The target is the bacterial plasmid maintenance system killer protein: MIQSFRSKETAKIFEGRFSRKFPRDIQQRALNKLRLIASVTQLETLKVPPSNHLEALRGDRTGQHSIRINQQWRICFIWKDGNAHDAEIIDYH

The starting binder is a nanobody (VHH): QLQLVESGGGLVQAGGSMRLSCAASRNIAKMMVGWHRQAPGKQRELVAKIFLSFTNDADSVKGRFTISRDNTKNTVYLQMNSLKVEDTAVYYCAARDVVGKEPYWGQGTQVTVSS

Predicted complex (target, then binder):
Amino acid sequence: MIQSFRSKETAKIFEGRFSRKFPRDIQQRALNKLRLIASVTQLETLKVPPSNHLEALRGDRTGQHSIRINQQWRICFIWKDGNAHDAEIIDYH
Amino acid sequence: QLQLVESGGGLVQAGGSMRLSCAASRNIAKMMVGWHRQAPGKQRELVAKIFLSFTNDADSVKGRFTISRDNTKNTVYLQMNSLKVEDTAVYYCAARDVVGKEPYWGQGTQVTVSS
Repeated sequence: MIQSFRSKETAKIFEGRFSRKFPRDIQQRALNKLRLIASVTQLETLKVPPSNHLEALRGDRTGQHSIRINQQWRICFIWKDGNAHDAEIIDYH
Repeated sequence: QLQLVESGGGLVQAGGSMRLSCAASRNIAKMMVGWHRQAPGKQRELVAKIFLSFTNDADSVKGRFTISRDNTKNTVYLQMNSLKVEDTAVYYCAARDVVGKEPYWGQGTQVTVSS
């Protein structure tokens, strides 16, 4: 389950609403990825499909994980006790 | 602000069922809503949460309790089945925005399970 979001615009995407903050062409894929994160109970499950590129983040984001929406955009989140926290759509460029 | 009013508590025999209601003073459809409980001398613990169509239950109540919502009534429910004496507690409703805010709490409703 996703317990919290870091941004209102990310929460808006998860609700199935259009956001002007993000490119139109990523929003359905972002929603599908957020729904996937919300549905899993084990972090390892997010390794499938491999295109997710599940990654433990470092530096200023130590303790976070990410999965890719595409080559530019990712969803970052904290994983704790079978739940995602502070989920956020991030422009990695 | 937001006010939450719990109802439906009372006395019930072990093995029985009870349904709690949490009525909100305004729309809570986009909020994280949960039930917590506090038994005498114990810390308040999460029982169940609901956000949109997603739910999460504590292991101690899994398979016995079901959280649900009716957005047309701004109300969240806790259906409690197969009640045990250890379920005796004050039950609290909590609601929060999903972006980093502290929850609003109700006043609580007493549930007493007798053997």

Residues are numbered sequentially along each chain, not by an antibody scheme. The site combines the target's N-terminal loop residues M1, Q3 and F5 with its helical residues K8, F14, E15 and A38. The nanobody's CDR2 covers a hydrophobic patch around target F14, CDR1 reaches target M1, Q3 and E15, and CDR3 forms hydrogen bonds to the backbone of the N-terminal loop. All structures and binding outcomes here are computational predictions, not measurements.

## Mutant 1: F54->I

In the starting design, F54 of CDR2 rests against target M1, F14 and A38. Replacing it with isoleucine makes predicted affinity fall sharply, and the start remains the current lead. The mutant has no reliable binding pose, which suggests that a smaller, branched side chain cannot stand in for the broad aromatic ring.

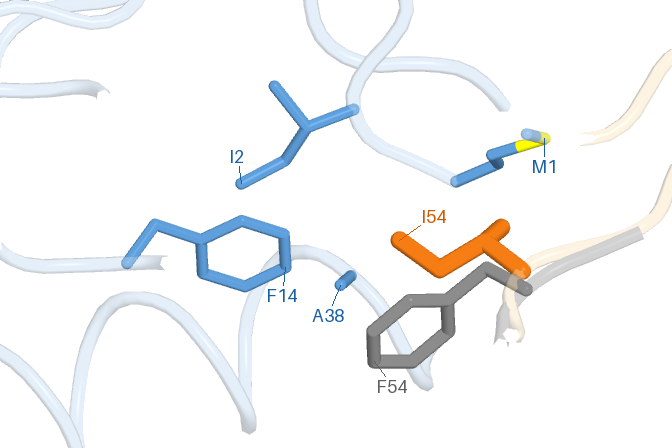
F54->I is overlaid on the earlier design's pose, with the old side chain gray, the new one orange, and target M1, I2, F14 and A38 blue. Dashes in these pictures mark polar contacts in a single prediction; a bond that most other predictions lack is treated as absent in the text.

## Mutant 2: N56->H

N56 in CDR2 only grazes target M1, Q3 and N83. Histidine is predicted to be tolerated, with essentially no change in affinity, and is not adopted. Its ring settles against target M1, but this contact apparently adds little.

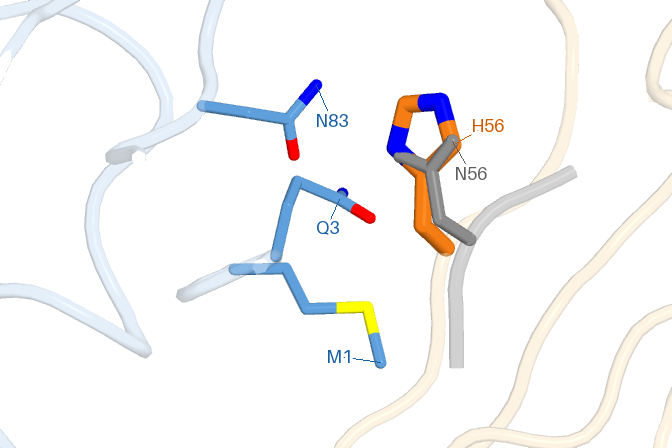
N56->H is shown with target M1, Q3 and N83.

## Mutant 3: F51->L

F51 in CDR2 contacts the rings of target F5 and F14. With leucine here, predicted affinity rises, and this mutant becomes the current lead. L51 keeps only the contact with target F14. A smaller hydrophobic residue may fit this space more comfortably, even though it touches less.

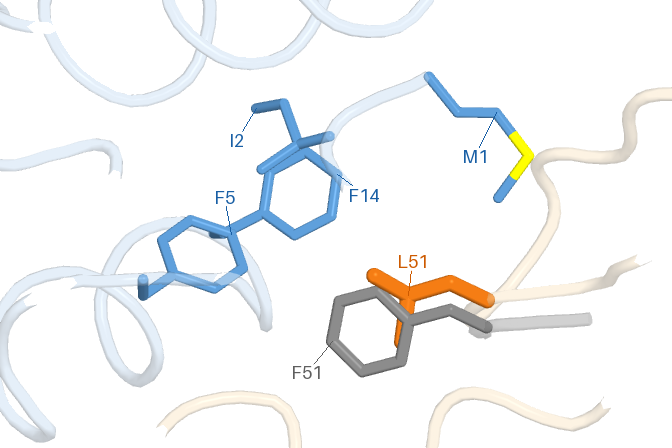
F51->L is shown with target M1, I2, F5 and F14.

## Mutant 4: F54->I

In the lead carrying L51, binder F54 touches target M1, F14, R35 and A38. Isoleucine brings a large predicted loss, so F54 stays. No convincing complex emerges, implying that the change at position 51 has not relieved the need for this ring.

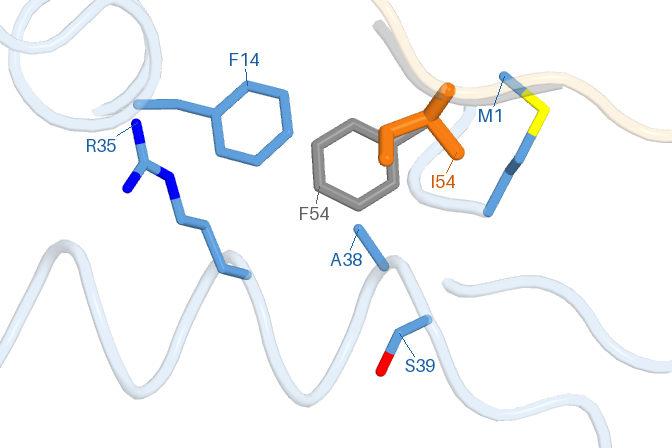
F54->I is overlaid on the earlier pose beside target M1, F14, R35, A38 and S39.

## Mutant 5: V98->L

V98 in CDR3 lies against target F5, and their backbones share a hydrogen bond. Lengthening it to leucine is predicted to weaken binding, and valine is retained. L98 preserves both interactions and also reaches target A11, so the contacts alone do not explain the loss.

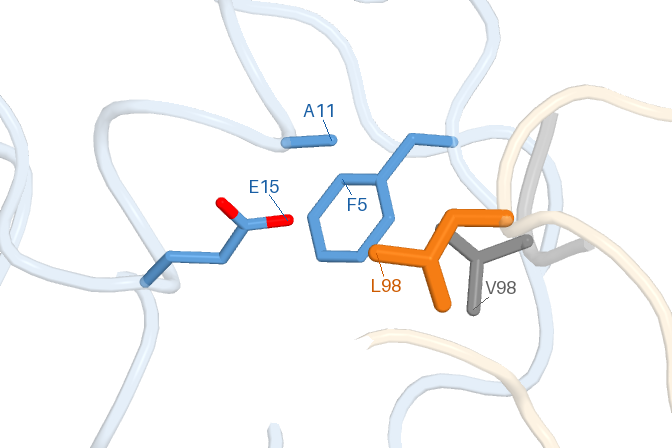
V98->L appears beside target F5, A11 and E15.

## Mutant 6: V99->Y

The next CDR3 residue, V99, leans on target K8. Predicted affinity decreases steeply with tyrosine, leaving the lead unchanged. Y99 still touches target K8 and adds A11, but its bulky ring may be hard to accommodate against the helix.

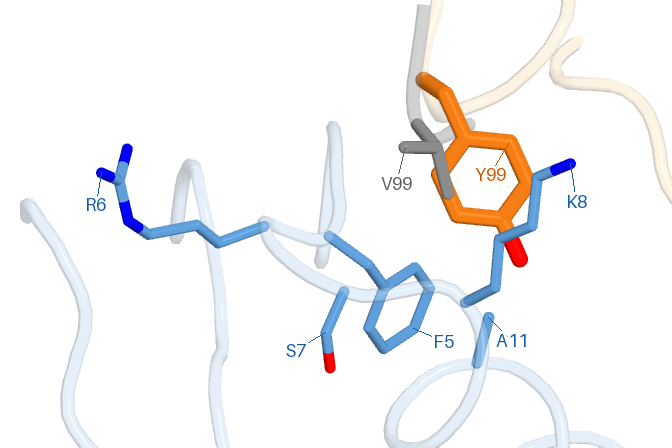
V99->Y is shown with target F5, R6, S7, K8 and A11.

## Mutant 7: M32->L

M32 in CDR1 contacts target M1 and Q3. The mutation to leucine is predicted to be advantageous and joins L51 in the current lead. L32 touches only Q3 of that pair. Leucine is similarly hydrophobic but less flexible, so it may lose less freedom on binding.

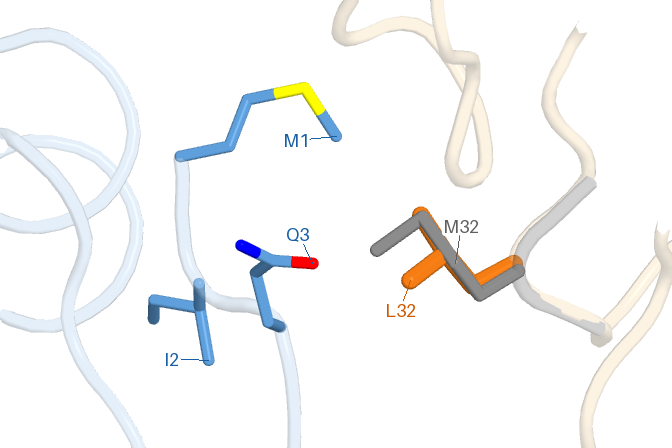
M32->L appears beside target M1, I2 and Q3.

## Mutant 8: L32->Q

Binder L32, which rests on target Q3, now becomes glutamine. The predicted loss is large, and leucine is kept. The nanobody can no longer be placed with confidence. Although its target neighbor is polar, position 32 seems to need nonpolar packing, which an amide supplies poorly.

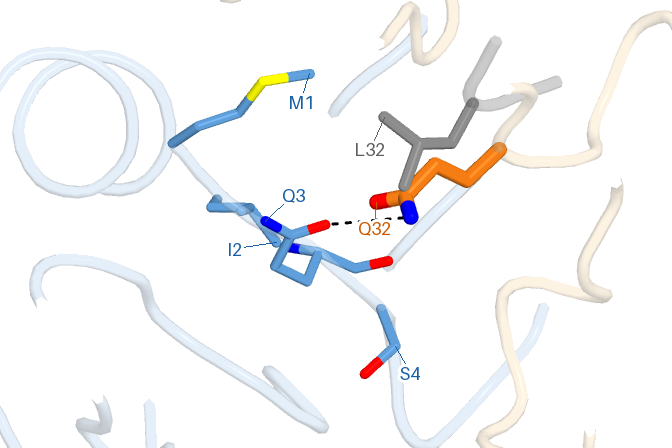
L32->Q is shown with target M1, I2, Q3 and S4.

## Mutant 9: F54->I

With L32 and L51 in place, binder F54 still meets target M1, F14, R35 and A38. Isoleucine is again predicted to be severely damaging and is discarded. The binding pose is uncertain, consistent with a patch that requires shape as well as hydrophobicity.

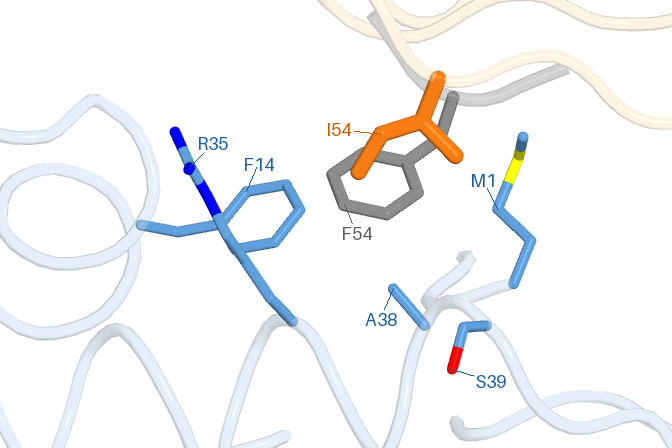
F54->I appears among target M1, F14, R35, A38 and S39.

## Mutant 10: K30->N

K30 in CDR1 lies along target E15 and forms a salt bridge with it, while sitting near the like charge of target R17. Predicted affinity falls greatly with asparagine, so lysine stays. No dependable pose is found. The short, neutral residue cannot make the salt bridge, which probably outweighs any relief from repulsion.

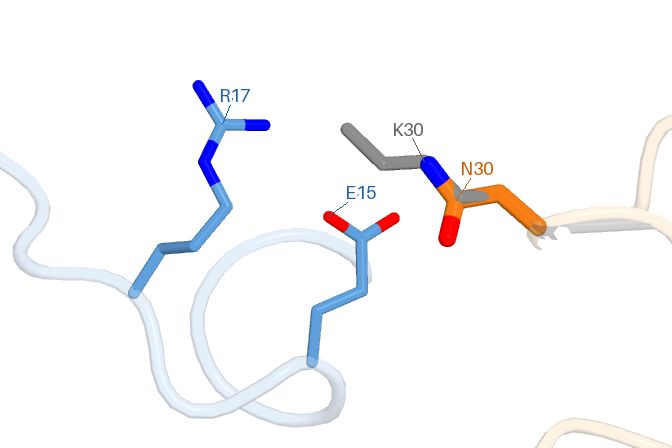
K30->N is overlaid on the earlier pose beside target E15 and R17.

## Mutant 11: V99->A

Binder V99, in contact with target K8, is trimmed to alanine. This is predicted to weaken binding substantially and is not carried forward. The mutant lacks a well-defined pose. Since tyrosine also fares poorly, the position appears to favor an intermediate size, enough to reach the target without crowding it.

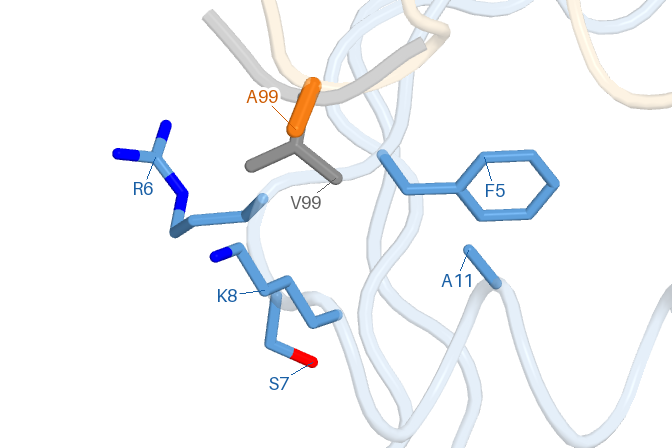
V99->A is overlaid on the earlier pose with target F5, R6, S7, K8 and A11.

## Mutant 12: S53->D

S53 in CDR2 makes no consistent contact with the target. Aspartate gives a predicted gain and is added to the current lead. D53 forms a salt bridge with target R35, and neighboring binder F54 now also reaches target S39. The charge pair plausibly helps seat CDR2 against this helix.

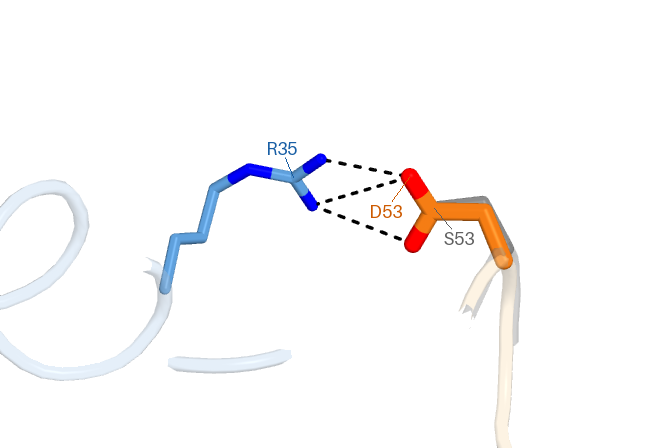
S53->D is shown with target R35.

## Mutant 13: F54->I

Alongside D53, binder F54 spans target M1, F14, R35, A38 and S39. On mutation to isoleucine, predicted affinity decreases sharply, and the lead stands. This time a pose is obtained, in which I54 keeps all these partners except S39. Binder L51 picks up target M1, while binder K49 stops packing against target Q3. These shifts suggest that removing the ring disturbs the fit beyond position 54 itself.

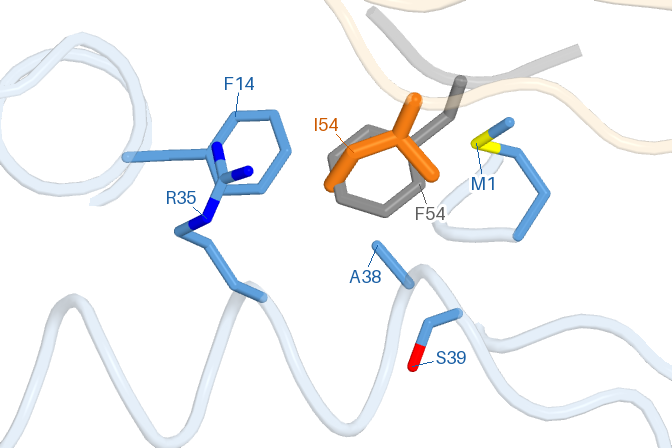
F54->I is shown with target M1, F14, R35, A38 and S39.

## Mutant 14: F54->E

Glutamate now replaces binder F54 on the same patch, which includes the positive target R35. A large predicted loss follows, and phenylalanine remains. No credible pose results. Burying a charge beside target M1, F14 and A38 likely costs more than any attraction to the arginine could repay.

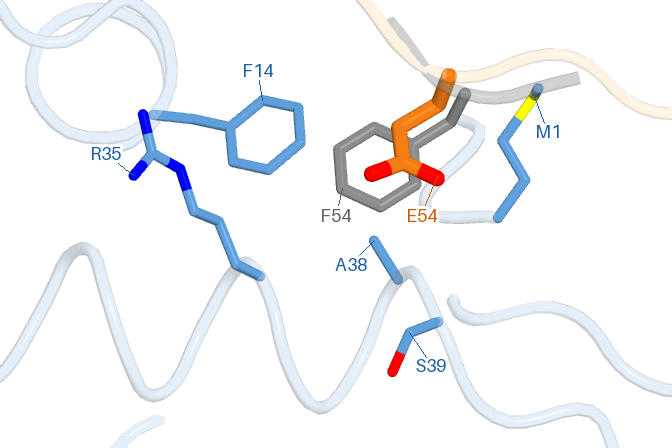
F54->E appears among target M1, F14, R35, A38 and S39.

## Mutant 15: G100->E

G100 in CDR3 has no lasting target contact. Glutamate is predicted to strengthen binding, and this mutant becomes the current lead. E100 only brushes target K8, but binder K101 gains a salt bridge with target D86. The benefit may be indirect, with the loss of flexible glycine favoring a loop shape that positions its neighbor.

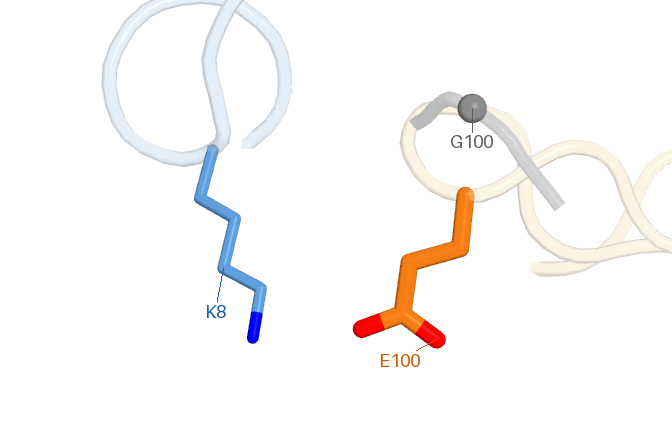
G100->E is shown with target K8.

## Mutant 16: L51->W

Binder L51, which touches target F14, is enlarged to tryptophan. Predicted affinity falls steeply, so leucine is retained. W51 contacts target F5 and F14, but binder D53 loses its salt bridge to target R35, and binder F54 loses target R35 and S39. The large ring probably displaces CDR2, in keeping with the preference for leucine over phenylalanine.

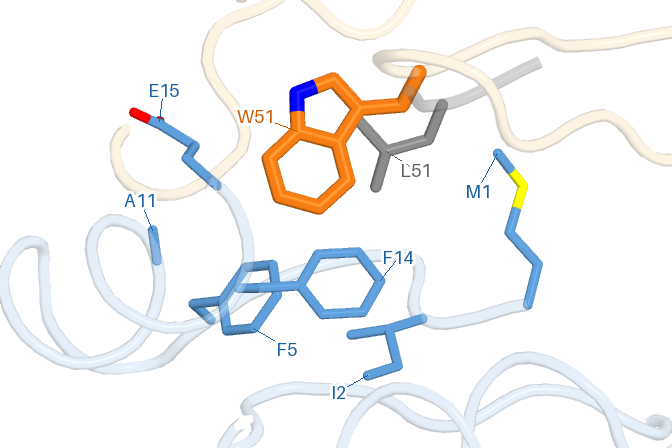
L51->W appears among target M1, I2, F5, A11, F14 and E15.

## The resulting design

The best design carries M32->L + F51->L + S53->D + G100->E, and its predicted affinity is far above that of the start.

Its sequence is: QLQLVESGGGLVQAGGSMRLSCAASRNIAKMLVGWHRQAPGKQRELVAKILLDFTNDADSVKGRFTISRDNTKNTVYLQMNSLKVEDTAVYYCAARDVVEKEPYWGQGTQVTVSS

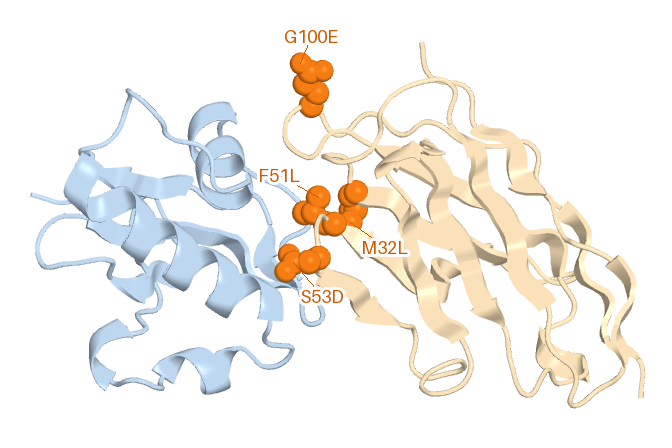
The final complex is shown with the target pale blue, the binder pale orange, and side chains that differ from the start as orange spheres.

Against this target, the predictions favor a closely fitted hydrophobic center in CDR2: phenylalanine at 54 across target M1, F14 and A38, with the smaller leucine at 51 beside it. They also favor leucine at binder position 32 and compact valines at 98 and 99. Around this center lie salt bridges from binder K30 to target E15, binder D53 to target R35, and binder K101 to target D86, the last appearing with glutamate at 100. Packing by binder L52 and hydrogen bonds from binder K49 and R96 also support the modelled interface, although no mutant tests them.

The predictions disfavor isoleucine or glutamate at binder position 54, aromatic bulk at 51, a polar amide at 32, a longer side chain at 98, a much larger or smaller one at 99, and loss of the lysine at 30. Extra contacts do not by themselves raise predicted affinity: the favored binder has side chains sized to their spaces and complementary charges around them.